The target is a bacterial DUF3223 domain-containing protein.

Target sequence: MVKKPITIGPHHFSKKGDAATFLKTMLHKYDVGDKVSAGDAAVLLAALALHPDAAAKMGAGITHFSVRSADFGSKCFWVNRIDGSTEKFSYKACIRG

Starting binder sequence: PPTLDELVALAEAGRFSALTDAMLDIVDVRLEEEDDLGLATMPDRDRAIEINAEYARLIYERTGSEEILRKIREAFMSSFQ

Here is the predicted structure of the unmutated complex.
């Protein structure tokens, strides 16, 4: 039994690949410029807590998540903070460090 | 998962967003396969770096393009932020 399970909020995944597919599917629901729904935002906050740089990503506090372009044109989740600053973060880093 | 031929086609078409996504999918598949077979010997991030470098080299051998190679390397480092 060689599995690396991961839990993201209420979601329990027996394999990290399933969590990655879940978050990838979530990302692709949105277009560049969209605000992430409240339900998905709760999941992203739980995922972000697993990020190696979680404290730095959260900063002064997160008001919402959005989807924007990252480097090289890929879609990416972005934190939007209380102080008006923004920053991208990788859902893959949340899962795989 | 994407094949090397598909990756080369994306790179030559200038579709770097799709190429980056395809390469990251390959990394995820390879990591899961190695985990399932009991072959994992290093942290996921370190192994992901090795796999990406392997495919970057293979694409470079097919395209001869230093620009594509540079973009692949930069995109990978950005993908773990």

Every structure and binding outcome here comes from prediction rather than measurement.

## Variant 1: S79Y

S79Y is predicted to be neutral, so the starting design remains the template, the best design so far and the base for the next mutation. Binder Ser79, in helix 4, hydrogen bonds to target Ser90 through its backbone, a bond that tyrosine keeps. Neighboring binder Ser78 loses its hydrogen bonds to target Asp71 and Lys88 at no apparent net cost.

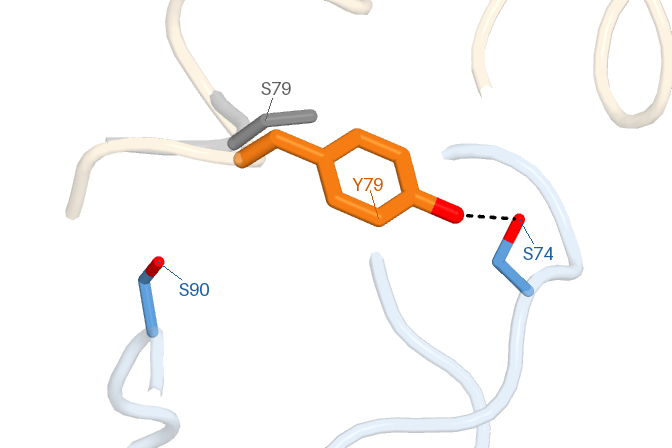
S79Y beside target Ser74 and Ser90, with the old side chain in gray, the new one in orange and target residues in blue. Each close-up shows one of several predicted models, with close polar atoms joined by dashes; the description keeps to bonds found in a majority of the models.

## Variant 2: R45E

The calculation disfavors R45E. Binder Arg45, in helix 3, only grazes target Arg96 and Gly97, yet with glutamate the binder cannot be placed reliably. Such light contacts do not explain the loss.

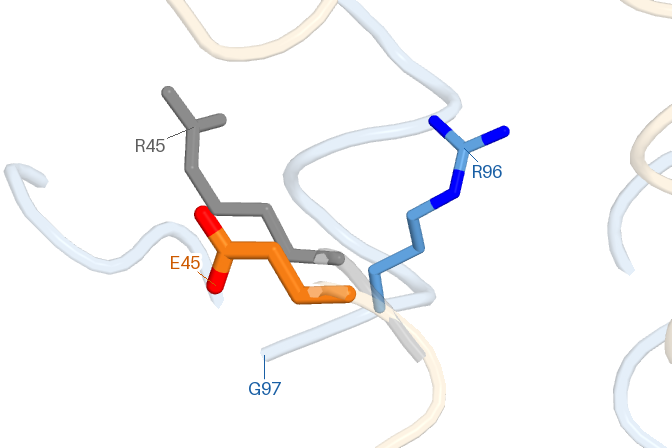
R45E near target Arg96 and Gly97.

## Variant 3: D28V/F80Y

D28V/F80Y gives a predicted loss. Binder Asp28, in helix 2, forms salt bridges with target Lys92 and Arg96, while binder Phe80, in helix 4, brushes target Ser90, Lys92 and Ala93. The variant has no dependable binding mode. Valine cannot make those salt bridges, which is a plausible cause, but either mutation could be responsible.

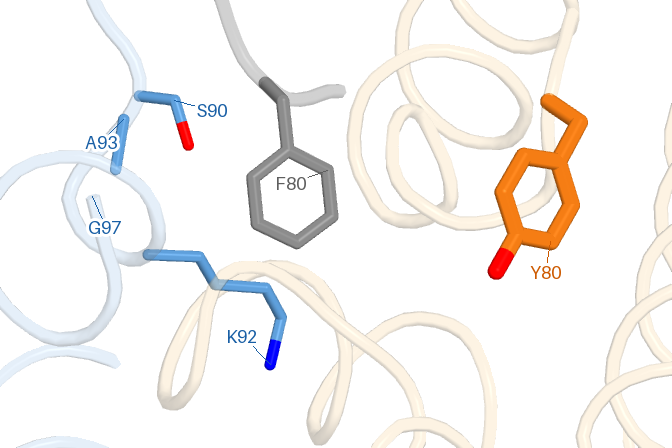
F80Y laid onto the template's pose, with target Ser90, Lys92, Ala93 and Gly97.

## Variant 4: S79Q

S79Q brings no predicted change and is not kept. Glutamine preserves the backbone hydrogen bond to target Ser90 and also reaches target Lys92, packing against it and hydrogen bonding to it. Binder Ser78 again loses its bonds to target Asp71 and Lys88, so the changes may cancel.

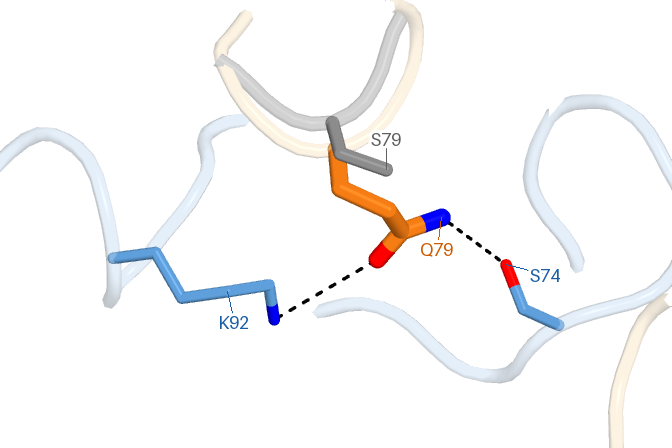
S79Q with target Ser74 and Lys92.

## Variant 5: S17A/D28N

S17A/D28N is predicted to be beneficial and becomes the template. In helix 2, binder Ser17 touches target Gly73 and hydrogen bonds to its backbone, whereas alanine rests against target Phe72 and Ser74. Binder Asn28 trades the aspartate's salt bridges for a hydrogen bond to target Arg96, and binder Ser79 now touches target Lys92.

A charge at position 28 therefore seems dispensable, although this pair alone cannot show which mutation supplies the gain.

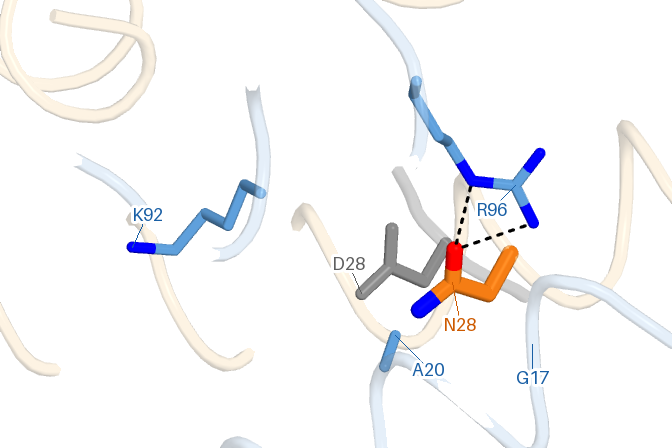
D28N among target Gly17, Ala20, Lys92 and Arg96.

## Variant 6: E32W/R45Y

A large predicted loss follows from E32W/R45Y. Binder Glu32, in helix 2, lies against target Lys15 and Gly17 and hydrogen bonds to the glycine's backbone. In this template, binder Arg45 similarly engages the backbone of target Gly97. The variant yields no convincing complex, perhaps because aromatic rings fit these polar contacts poorly, but the two effects cannot be separated.

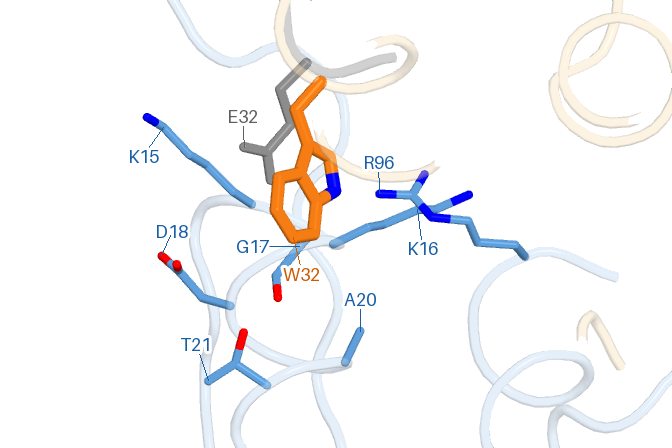
E32W overlaid on the template's pose, near target Lys15, Lys16, Gly17, Asp18 and Arg96.

## Variant 7: D36E

D36E is neutral in the calculation, and the template stays. Binder Asp36, in helix 2, scarcely reaches target Met1 and Val2. The longer glutamate contacts Met1, makes a backbone hydrogen bond with Val2 and forms a salt bridge with target Lys15. Contacts with a probably mobile chain end and an exposed lysine may simply be worth little.

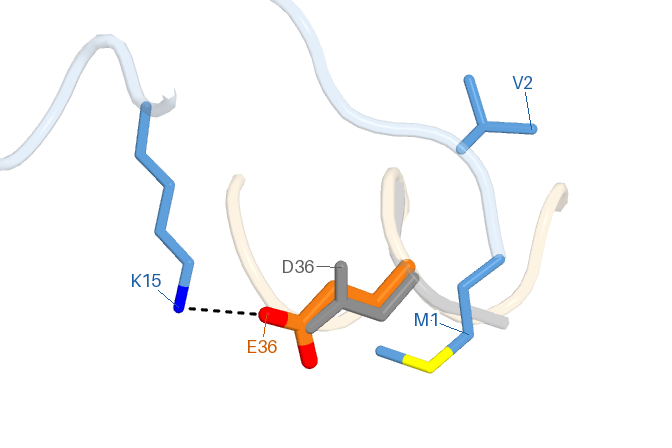
D36E with target Met1, Val2 and Lys15.

## Variant 8: A17L

A17L is predicted to be deleterious. Binder Ala17 sits against target Phe72 and Ser74, and with leucine the binder's placement becomes uncertain. A nearby phenylalanine might seem to invite a larger hydrophobic residue, but there is probably too little room.

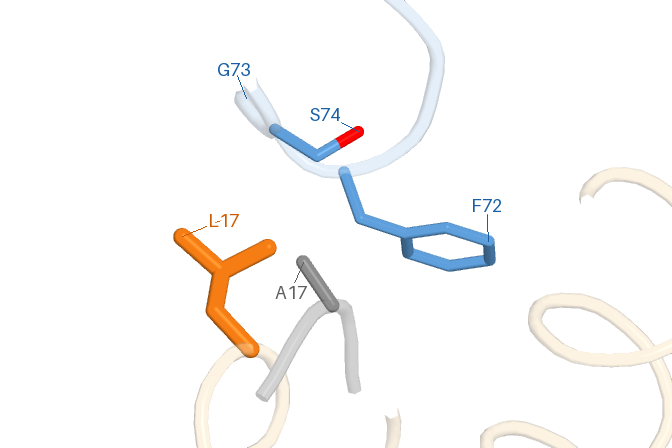
A17L beside target Phe72, Gly73 and Ser74.

## Variant 9: N28Y

N28Y is strongly disfavored by the calculation. Binder Asn28 hydrogen bonds to target Arg96, and the tyrosine variant finds no well-defined docking. Its ring is likely too bulky for the amide's space. A preference for compact polar residues would also fit the loss with D28V/F80Y.

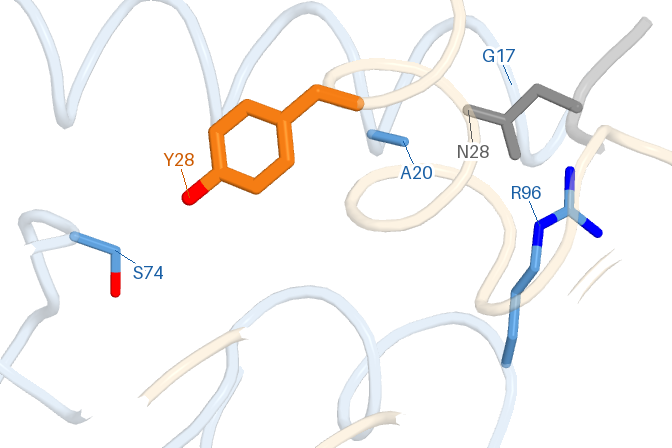
N28Y laid onto the template's pose, with target Gly17, Ala20, Ser74 and Arg96.

## Variant 10: E32D

E32D produces a predicted gain and is carried forward. Binder Asp32 keeps the contact with target Lys15 and the hydrogen bond to the backbone of target Gly17. It also forms a salt bridge with target Arg96, which Glu32 makes in the starting design but lacks after S17A/D28N. Binder Arg45 gains a backbone hydrogen bond to the same arginine.

The charge is unchanged, so the benefit is probably geometric: a side chain shorter by one carbon may hold the carboxylate where it can serve both Gly17 and Arg96.

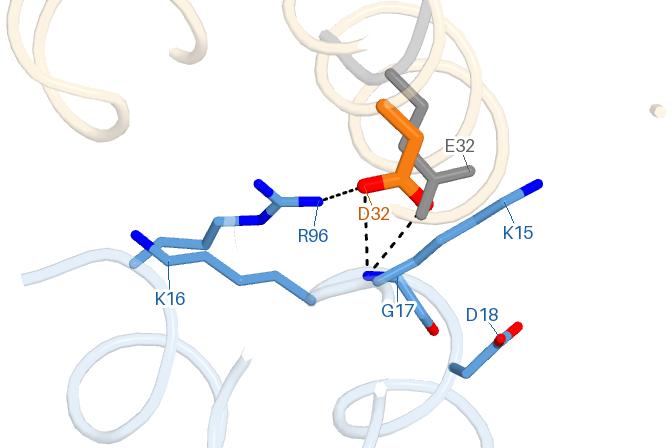
E32D among target Lys15, Lys16, Gly17, Asp18 and Arg96.

## Variant 11: D44E/S79K

For D44E/S79K, the predicted loss is large. Binder Asp44, in helix 3, forms salt bridges with target Lys16 and Arg96, while binder Ser79 bonds to target Ser90 and touches Lys92. No trustworthy arrangement emerges for the variant. Glutamate may overshoot its partners, the new lysine may be repelled by target Lys92, or both.

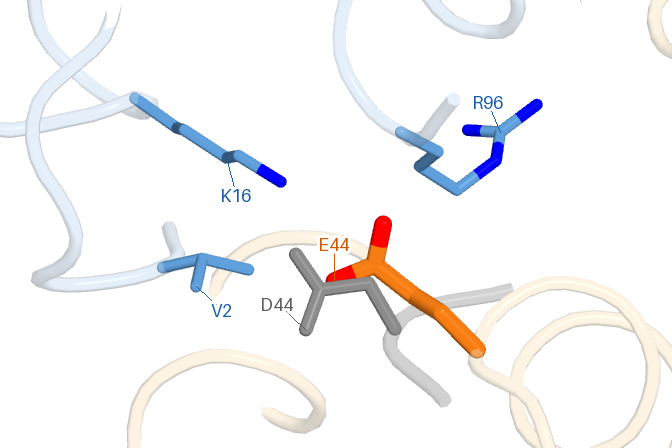
D44E with target Val2, Lys16 and Arg96.

## Variant 12: F16V/D44N

F16V/D44N is predicted to be highly deleterious. Binder Phe16, in helix 2, has only a glancing contact with target Phe72, whereas binder Asp44 pairs with target Lys16 and Arg96. The model cannot settle on a complex for this variant. Losing the charge at position 44 is a likely cause, though valine, a poor helix former, could contribute.

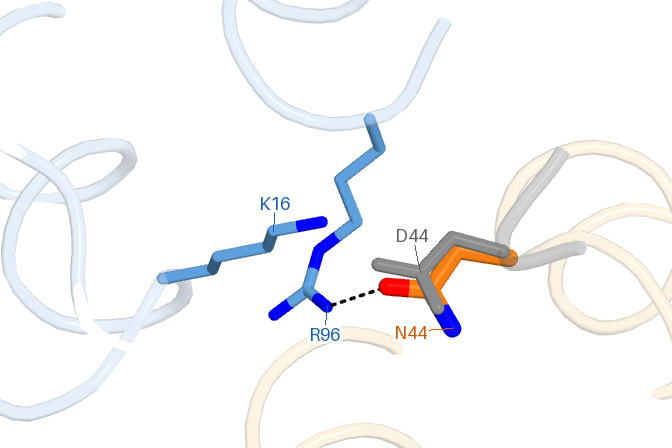
D44N beside target Lys16 and Arg96.

## Variant 13: A17S

The reversion A17S is predicted to be neutral, so alanine stays. Serine lies against target Phe72 and Ser74 just as alanine does, and either small residue seems to fit. This suggests that D28N supplies the gain in variant 5, with the caveat that the template now also carries E32D.

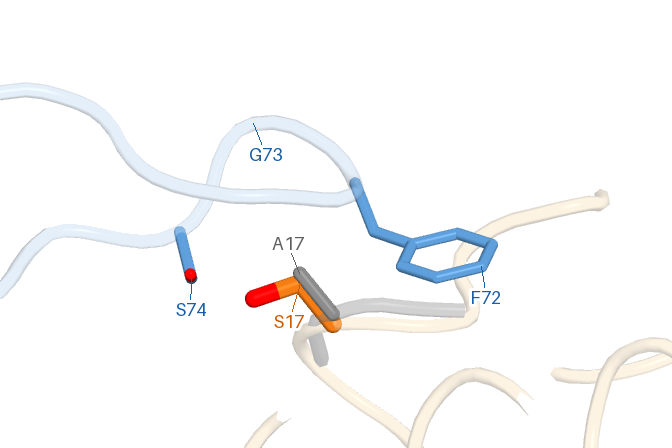
A17S with target Phe72, Gly73 and Ser74.

## Variant 14: L31Y/D44H

The calculation heavily disfavors L31Y/D44H. Binder Leu31, in helix 2, and Asp44 both press against target Arg96, and the aspartate forms salt bridges with it and with target Lys16. The variant's position on the target is unresolved. Histidine removes the negative charge and tyrosine may crowd the arginine, but neither can be blamed alone.

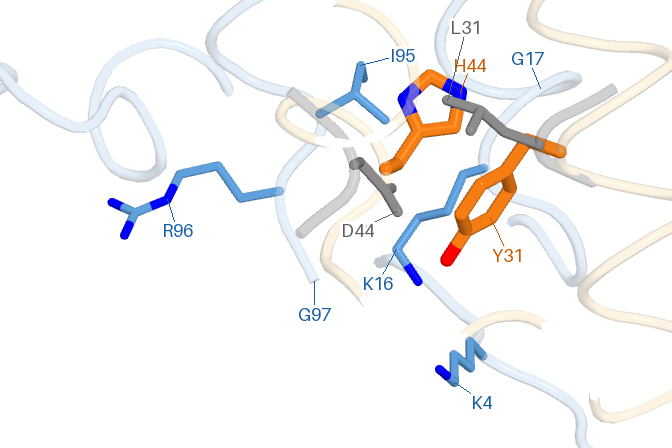
L31Y/D44H near target Lys4, Lys16, Gly17, Ile95, Arg96 and Gly97.

## Variant 15: L24W

L24W gives a large predicted gain and joins the template. Binder Leu24, in helix 2, contacts target Lys92, while tryptophan spans both Lys92 and Arg96. Lysine and arginine have long aliphatic stems and positive tips, both of which can interact well with a broad indole ring, and this may underlie the gain.

The surroundings shift too. Binder Asp21 gains a salt bridge with target Lys92, binder Ser79 a backbone hydrogen bond with target Ala93, and binder Gln81 a hydrogen bond to target Lys88. Binder Ser78 gives up its bond to target Asp71, and binder Phe80 its contact with target Lys92.

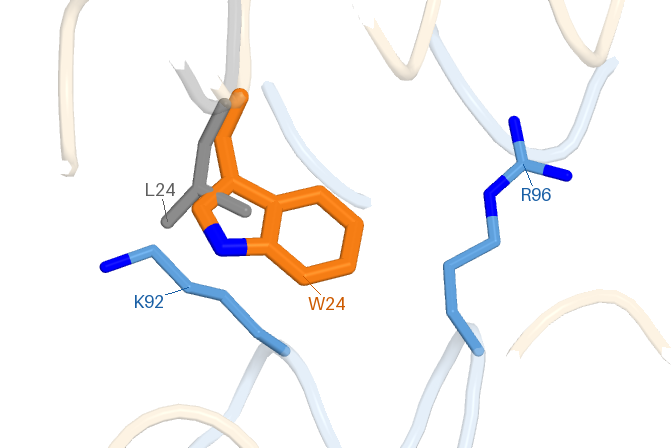
L24W with target Lys92 and Arg96.

## Variant 16: D32Y

D32Y is predicted to be strongly deleterious. It removes the carboxylate that links the backbone of target Gly17 to target Arg96, and no reliable complex results. With aspartate favored over glutamate, and tryptophan part of another large loss, binder position 32 appears to need a short acid.

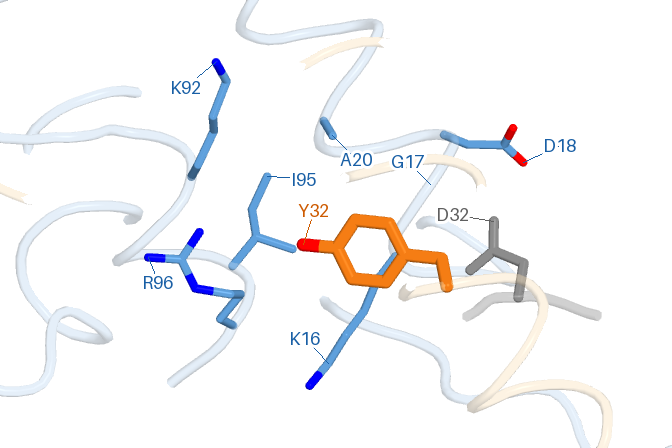
D32Y among target Lys16, Gly17, Asp18, Lys92 and Arg96.

## Variant 17: D44Y

D44Y leads to a large predicted loss. Binder Tyr44 still lies against target Lys16 and Arg96, but the salt bridges to both are gone. Binder Trp24 also loses contact with target Arg96, and binder Asp21 its bridge to target Lys92. New contacts from helix 4 do not make up for this.

This single mutation shows that Asp44 matters to the prediction in its own right. A need for both its charge and its short reach would fit all the replacements tried.

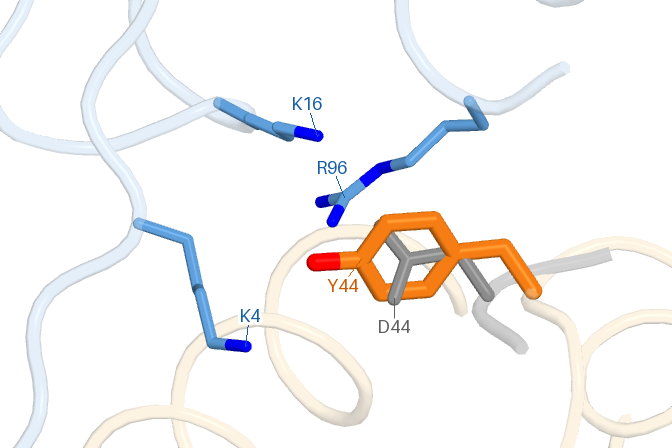
D44Y with target Lys4, Lys16 and Arg96.

## Variant 18: D21Y

D21Y is sharply disfavored by the calculation. Binder Asp21, in helix 2, forms a salt bridge with target Lys92, whereas tyrosine leans on target Lys24. The backbone bond between binder Ser79 and target Ala93 also disappears. The new packing seems a poor substitute for the charge pair.

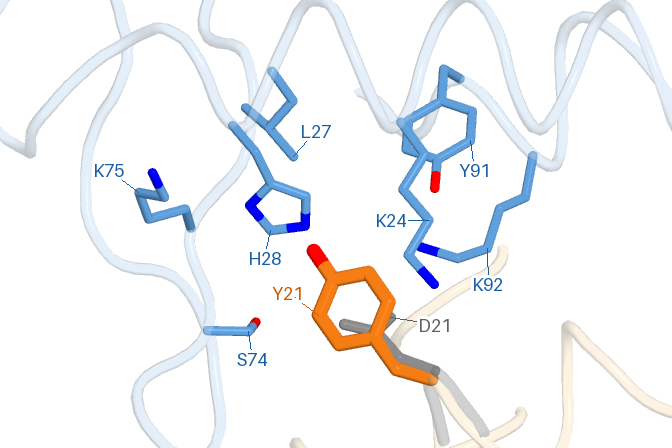
D21Y near target Lys24, Leu27, His28, Tyr91 and Lys92.

## Variant 19: D21K

D21K results in a large predicted loss. Lysine forfeits the salt bridge with target Lys92 and only skims target His28. Binder Ser79 loses its contacts with target Lys92 and Ala93, and binder Gln81 its bond to target Lys88. Both replacements at position 21 point to the value of the acid, and lysine may add repulsion from this positive surface.

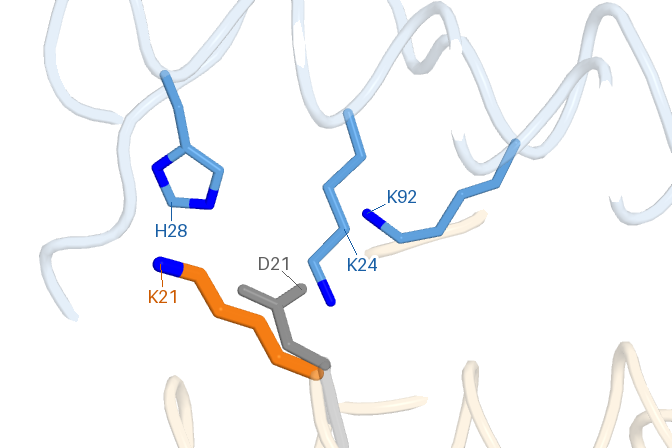
D21K with target Lys24, His28 and Lys92.

## What this target wants from a binder

The best design is variant 15, which carries S17A/L24W/D28N/E32D. It shows a large predicted gain over the start, with a confidently modelled interface.

Final binder sequence: PPTLDELVALAEAGRFAALTDAMWDIVNVRLDEEDDLGLATMPDRDRAIEINAEYARLIYERTGSEEILRKIREAFMSSFQ

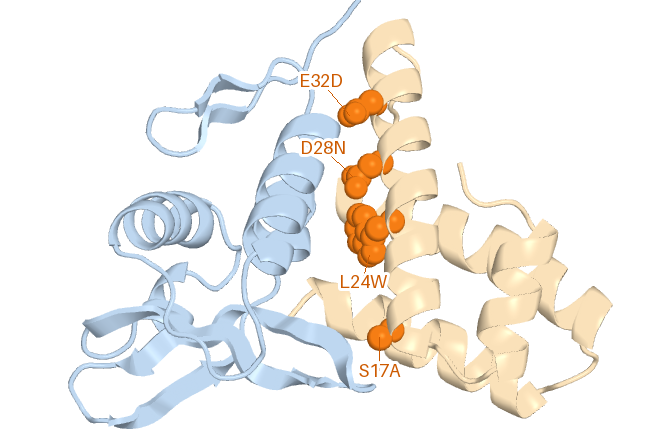
The final complex, with the target in pale blue, the binder in pale orange and side chains that differ from the start as orange spheres.

The predictions favor a binder that surrounds the target's positively charged Arg96, Lys92 and Lys16 with short acids. Binder Asp21 pairs with Lys92, Asp32 with Arg96, and Asp44 with Lys16 and Arg96. Alongside these, they favor tryptophan at binder position 24, lying across Lys92 and Arg96, and a compact polar residue such as asparagine at 28. Position 17, facing target Phe72 and Ser74, is best kept as small as alanine or serine.

Binder Asp25 and Asp35 add salt bridges to target Lys24 and Lys4, respectively, though neither is tested by mutation. Position 36 tolerates glutamate, and position 79, which hydrogen bonds through its backbone, tolerates tyrosine or glutamine, all without predicted benefit.

The calculation argues against replacing the aspartates at binder positions 21, 32 and 44, adding bulk at 17 or 28, and reversing the charge of Arg45. Among the sites tried, a new aromatic ring is favored only at 24, where it extends an existing nonpolar contact and leaves the key acids in place.